# Nanobody variants against ferrous iron transport protein A

The target was ferrous iron transport protein A from the Terrabacteria group.

Target sequence: MPLSLMRPGDQGHVLSLCECCPARQHLLELGFTPGTPIEFVRRAPLGDPLTVRIRGYLLSLRRHEADAVRVRRCPPDWDDAPQGE

Starting nanobody, numbered sequentially along the chain: QVQLVESGGGLVQPGGSLRLSCAASGFTLSEYWNYWVRQAPGKGPEWLSHMSNDGLFIKYTDSVKGRFTISRDNAKNTLYLQMNSLKPDDTAVYYCVAGGIGEGGRYYWGQGTQVTVSS

All structures and binding outcomes described here were computed predictions, with no experimental measurements behind them.

## The loops around target Q11, H13 and P37

The first variant carried F57L in the binder's CDR2, where phenylalanine had packed against target Q11, P37, I38, E39 and R53. It was superior to the starting design by the score and became the running best. Leucine gave up R53 but kept the other contacts, suggesting that a smaller hydrophobic side chain covered this patch adequately without an aromatic ring.

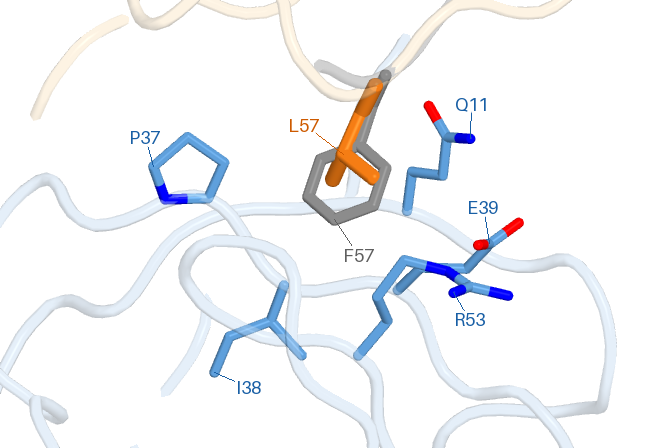
F57L near target Q11, P37, I38, E39 and R53, with the old side chain gray, the new one orange and target residues blue. Throughout, dashed lines are the polar contacts of just the one model drawn; the discussion ignores those that don't recur across predictions.

In CDR1, W33L replaced a tryptophan that lay across target Q11, G12, P37 and C74. The score placed this variant below the running best. Leucine reached only C74, and binder N53 lost its packing on target P37. Binder W47 and H50 picked up contacts, but these apparently could not make up for the broad indole ring.

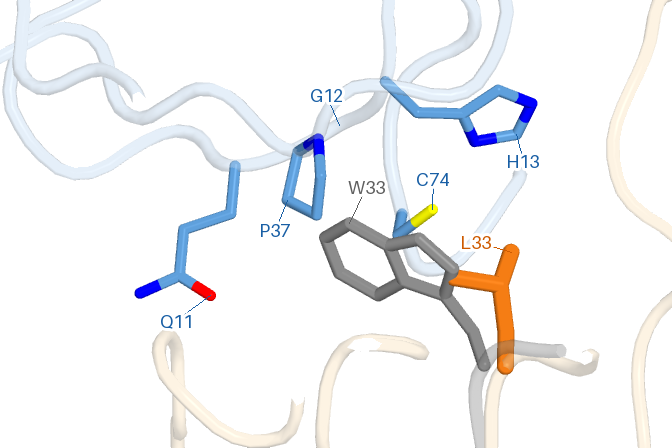
W33L with target Q11, G12, H13, P37 and C74.

G102S added a side chain to a CDR3 glycine whose backbone had hydrogen-bonded to target H13 and R72. The score was essentially unchanged, and the replacement was not kept. S102 held only the bond to R72, while binder G100 switched its backbone bond from R72 to H13. The loop seemed to have redistributed its bonds without net benefit.

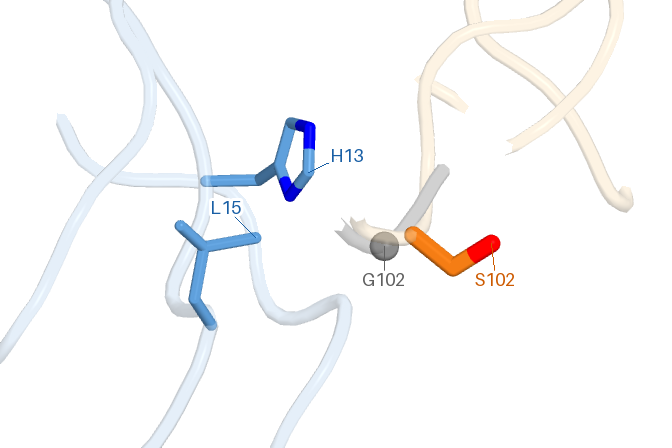
G102S beside target H13 and L15.

Binder D54, which rested against target P37 from CDR2, was changed by D54W. This proved inferior by the score. Although tryptophan can stack well on proline, it made no lasting contact with the target here, so the large ring probably could not occupy the space used by the short aspartate.

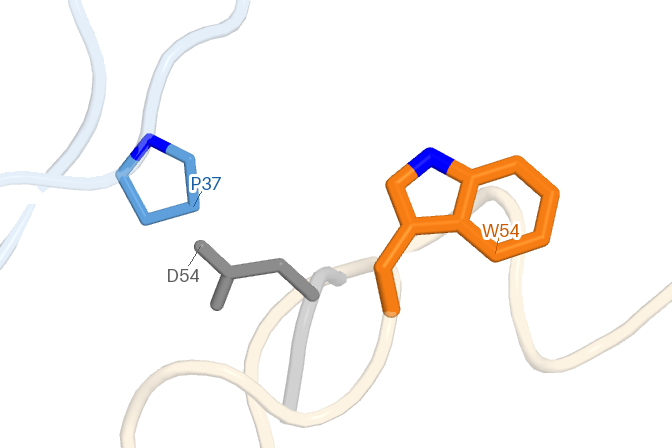
D54W beside target P37.

The next variant combined H50Y+I58S+I101H. In CDR2, H50 had hydrogen-bonded to target Q11 and I58 had only grazed it, while I101 in CDR3 had packed on target H13. The combination was far inferior by the score. No reliable binding pose was predicted, and this variant alone could not show which replacement was responsible.

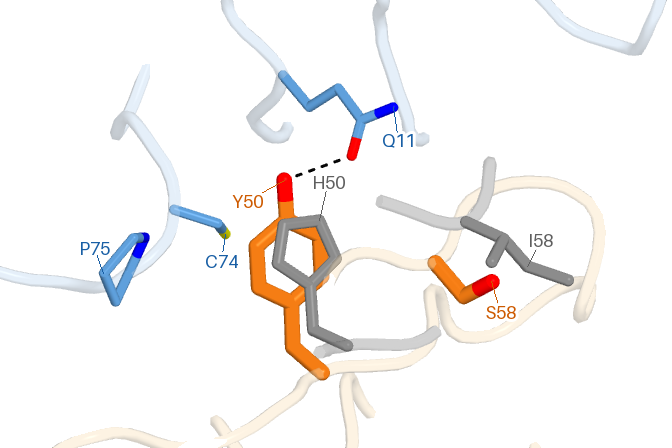
H50Y and I58S with target Q11, C74 and P75.

H50F altered only the histidine that bonded to target Q11. By the score it too was far inferior, and the complex could not be modelled with confidence. Phenylalanine cannot supply that hydrogen bond, and tyrosine would place its polar group much farther out. Both variants were thus consistent with a need for the compact, polar ring of histidine.

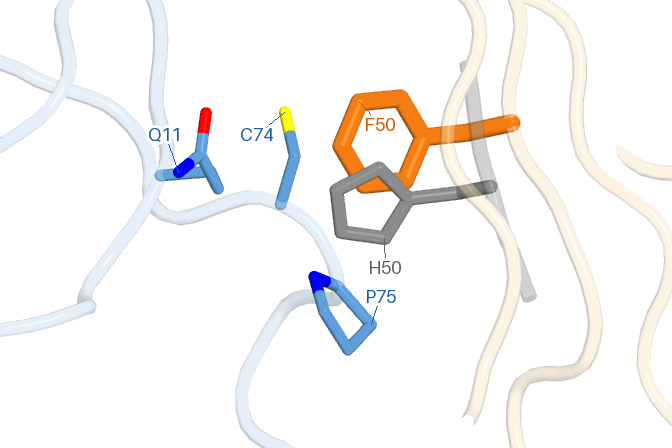
H50F with target Q11, C74 and P75.

W33Y put a different aromatic residue in place of the binder tryptophan covering target Q11, G12, P37 and C74. It was about level with the running best, which retained W33. Tyrosine lost Q11 but packed on the rest and hydrogen-bonded to the G12 backbone. The binder's framework residues P45 and W47 also gained hydrogen bonds, to target W78 and P76 respectively. Taken with W33L, this suggested that position 33 needed a broad aromatic surface.

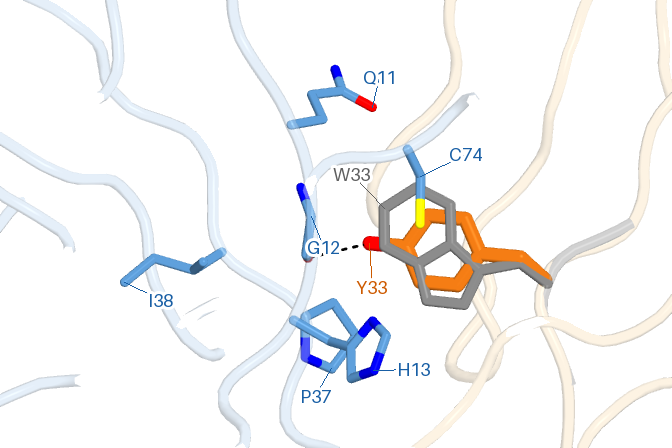
W33Y among target Q11, G12, H13, P37, I38 and C74.

## CDR3 and the target's R72 to D80 segment

I101V+G102Q+Y107K changed CDR3 at several points. I101 had packed on target H13, the G102 backbone had bonded to H13 and R72, and Y107 had touched P76. The variant was superior by the score, and all three replacements entered the running best. V101 packed on target H13 and G35 and made a backbone bond to H13, Q102 kept the bond to R72, and K107 lay against W78. Binder W33 also reached H13. A closer fit around H13 may have helped, but no single replacement could be credited.

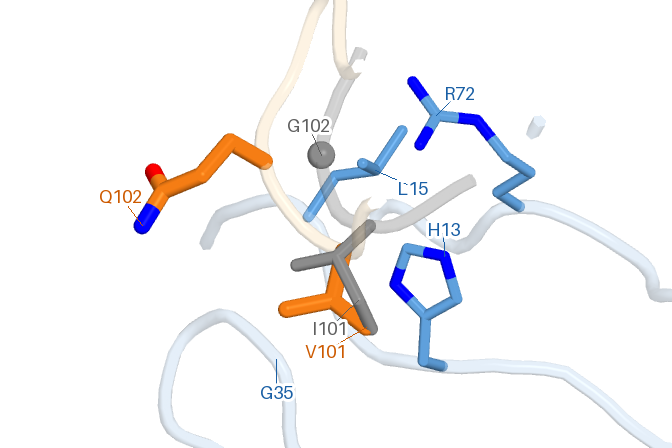
I101V and G102Q with target H13, L15, G35 and R72.

G99E introduced an acid at a CDR3 glycine that had no persistent target contact. The result was inferior by the score, even though E99 packed on target P76 and binder K107 gained a hydrogen bond to the D77 backbone. These contacts did not explain the decline. Possible costs were lost backbone freedom or a carboxylate partly shielded from water by proline.

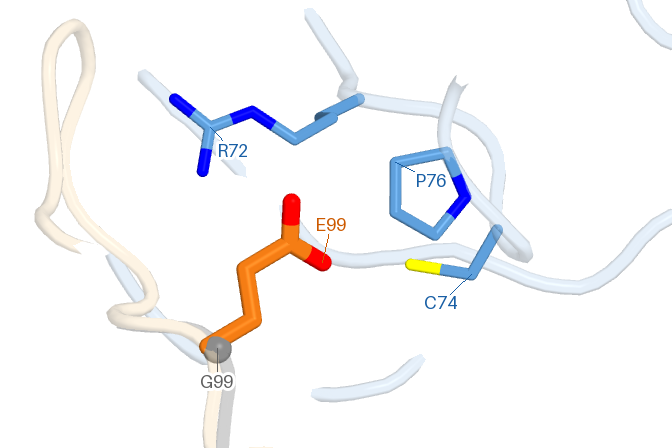
G99E near target R72, C74 and P76.

In E31N+Q102S+K107Y, the CDR1 replacement fell at a position without steady target contact, whereas Q102 had bonded through its backbone to target R72 and K107 had packed on W78. The running best remained superior by the score. N31 stayed clear of the target and Y107 packed on P76 and W78, but S102 only brushed H13, L15 and R72. Binder V101 lost its hold on H13 and G35, although G100 gained a backbone bond to H13. Loosening of this part of CDR3 was a plausible cause, not attributable to one replacement.

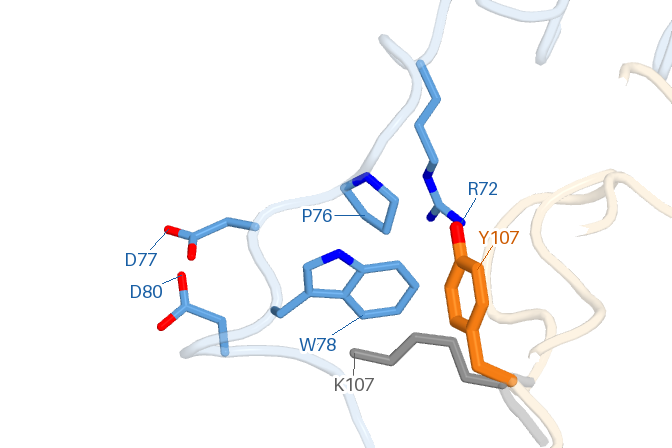
K107Y with target R72, P76, D77, W78 and D80.

Y35I removed the binder's CDR1 tyrosine that packed against target P75, P76 and W78. The score ranked it as inferior. Isoleucine touched only C74, and new packing by binder P45 and H50 did not compensate. Aromatic rings pack well on prolines, and the shorter, branched side chain probably lacked both the reach and the flat face.

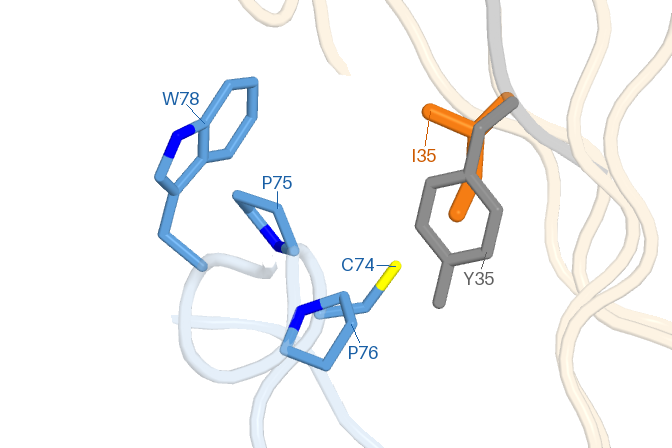
Y35I with target C74, P75, P76 and W78.

G104D placed an aspartate at a CDR3 position in marginal contact with target R72. This variant was superior by the score and was carried forward as the running best. D104 itself still only skimmed R72, but neighbouring binder E103 gained a backbone bond to it, while V101 lost its backbone bond to H13. The benefit may have come from a shift in the loop or from general attraction to the arginine.

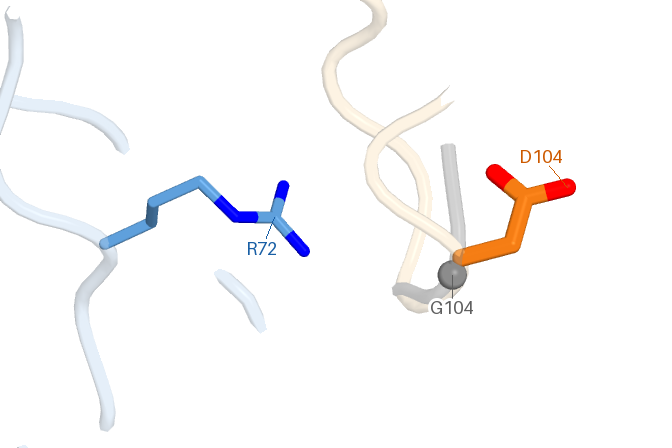
G104D beside target R72.

## Binder positions facing target P37 and P75

Y35D+S52E+D104S replaced the binder tyrosine on target P75, P76 and W78, the CDR2 serine against P37, and the aspartate at the edge of R72. It was far inferior by the score, and no dependable pose emerged. Placing acids against two largely nonpolar patches may have been costly, although the effects of the replacements could not be separated.

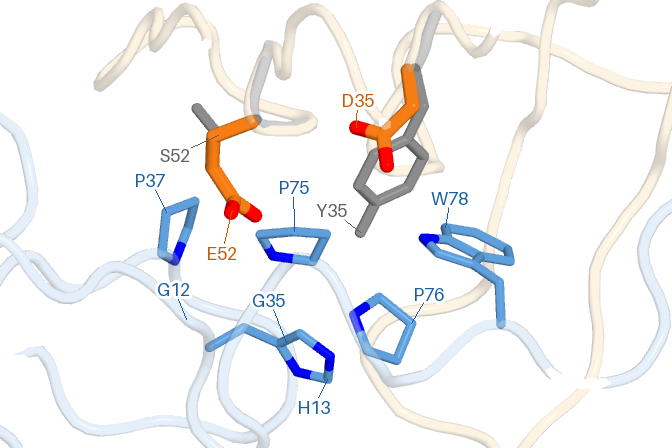
Y35D and S52E, laid onto the earlier design's pose, with target G12, H13, G35, P37, P75, P76 and W78.

S52K changed only the small binder serine that sat against target P37. The score fell steeply, and the prediction failed to settle on a binding pose. A long, charged side chain probably found neither room nor an oppositely charged partner against the proline ring.

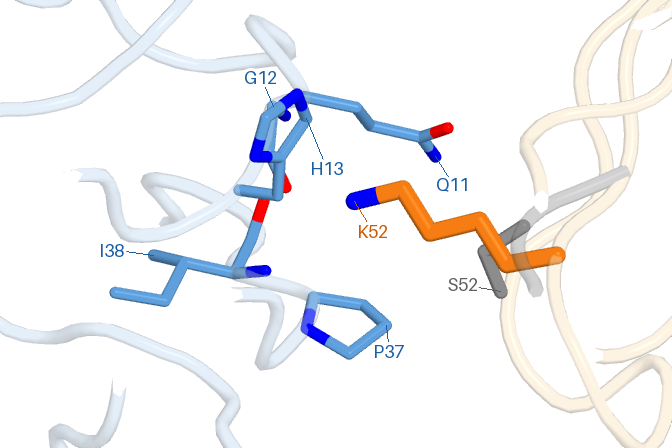
S52K, laid onto the earlier design's pose, with target Q11, G12, H13, P37 and I38.

Y35W enlarged the binder's aromatic residue on target P75, P76 and W78. The variant was inferior by a wide margin. Tryptophan contacted only C74, and binder E103 lost its salt bridge to target R70. Aromatic character alone was evidently insufficient, and the bulkier ring may have displaced the partners enough to disturb CDR3.

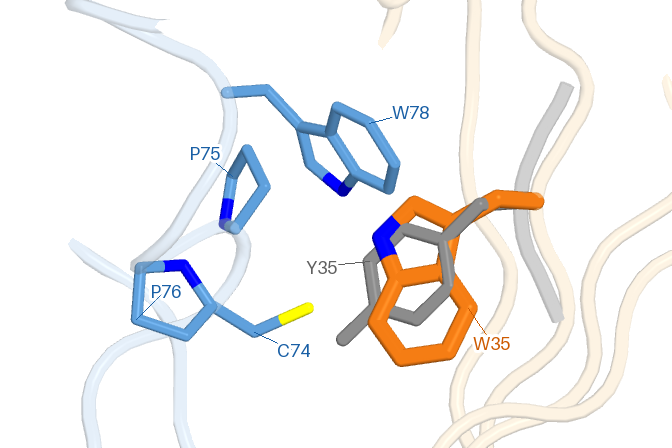
Y35W with target C74, P75, P76 and W78.

With S52R, arginine took the place of the binder serine packed on target P37. By the score this was far inferior to the running best, and its placement on the target was uncertain. Glutamate, lysine and arginine had now all accompanied loss of a confident pose, which pointed to poor tolerance of long side chains of either charge.

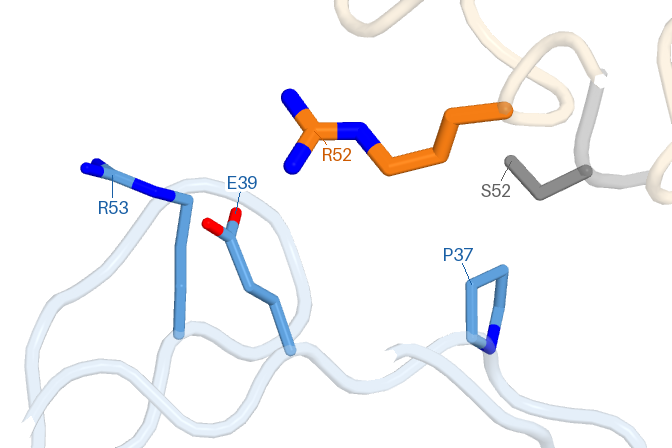
S52R with target P37, E39 and R53.

Y35L substituted leucine for the binder tyrosine spanning target P75, P76 and W78. It scored as inferior. Leucine retained only P75, while binder H50 gained packing on target C74 and V101 regained its backbone bond to H13. No other residue modelled at position 35 had reproduced the coverage of tyrosine, which probably reflected a need for its particular length and shape.

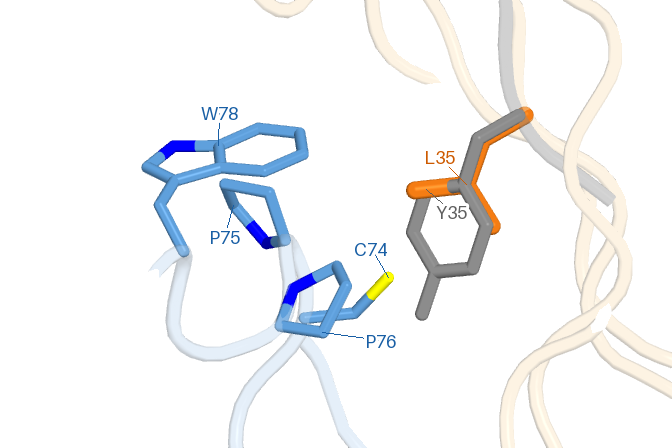
Y35L with target C74, P75, P76 and W78.

## The target strands around R70 and Q11

V101Y+E103A+G105E altered the middle of CDR3. V101 had packed on target H13 and G35, and G105 had lightly touched R72. E103 had packed on L15, formed a salt bridge with R70 and bonded through its backbone to R72. The variant was far inferior by the score. Neither Y101 nor A103 kept a steady target contact, and binder Q102 lost its bond to R72. E105 formed a salt bridge with R72, but this apparently could not offset the combined losses along the loop.

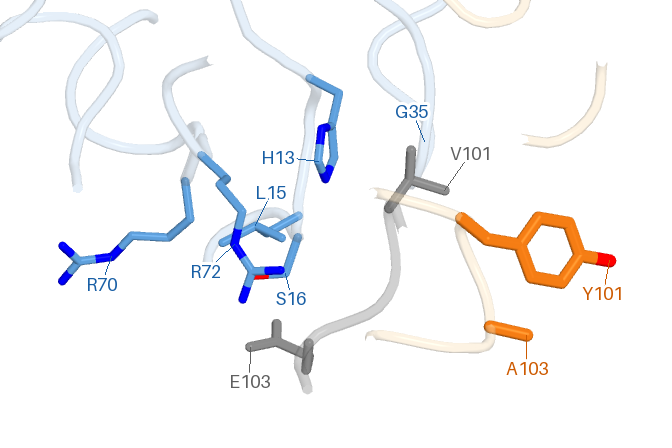
V101Y and E103A with target H13, L15, S16, G35, R70 and R72.

I58L exchanged isoleucine for its isomer at a CDR2 position on the fringe of target Q11. The score did not clearly distinguish it from the running best, so I58 was retained. L58 made a backbone hydrogen bond to Q11, while binder K107 lost a salt bridge it had formed with target D80. These changes may have balanced, or each may have mattered little.

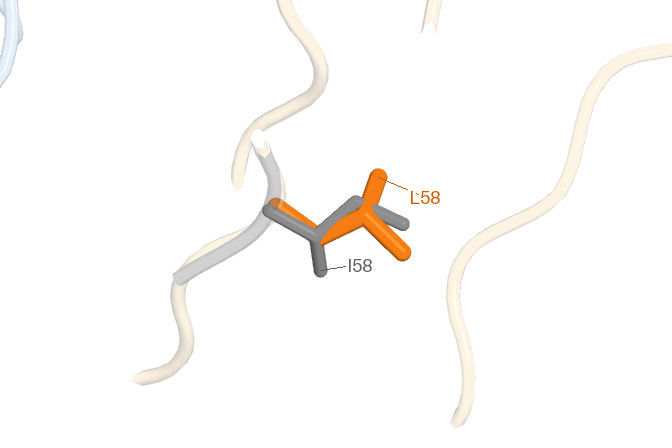
I58L, with no target residue close enough to be drawn.

## The complete interface

The best design overall carried F57L+I101V+G102Q+G104D+Y107K. It was far superior to the starting nanobody by the score, and its interface was predicted with moderate confidence.

Final sequence: QVQLVESGGGLVQPGGSLRLSCAASGFTLSEYWNYWVRQAPGKGPEWLSHMSNDGLLIKYTDSVKGRFTISRDNAKNTLYLQMNSLKPDDTAVYYCVAGGVQEDGRKYWGQGTQVTVSS

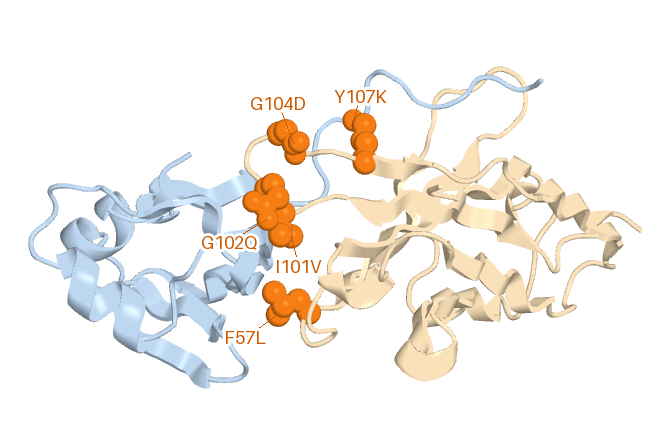
The final complex, with the target pale blue, the binder pale orange and side chains that differ from the start as orange spheres.

Around target Q11 and P37, the predictions favored a broad aromatic residue at binder position 33 (tryptophan or tyrosine), histidine at 50 to bond with Q11, the small serine at 52, aspartate over tryptophan at 54, and leucine over phenylalanine at 57. Against target P75, P76 and W78, they favored tyrosine at binder position 35 over both smaller and larger alternatives.

In CDR3, the preferred arrangement had glycine at 99, a compact hydrophobic residue at 101 against target H13, and backbone bonds from 102 and 103 to target R72. It also had acids at 103 and 104, the first paired with target R70, and lysine at 107 paired with target D80. Support for V101, Q102, E103 and K107 came only from combined replacements and modelled contacts.

The predictions argued most strongly against long charged side chains at binder position 52, phenylalanine at 50, tryptophan at 35, and giving up the CDR3 contacts with target H13 and R70 for a new salt bridge to R72.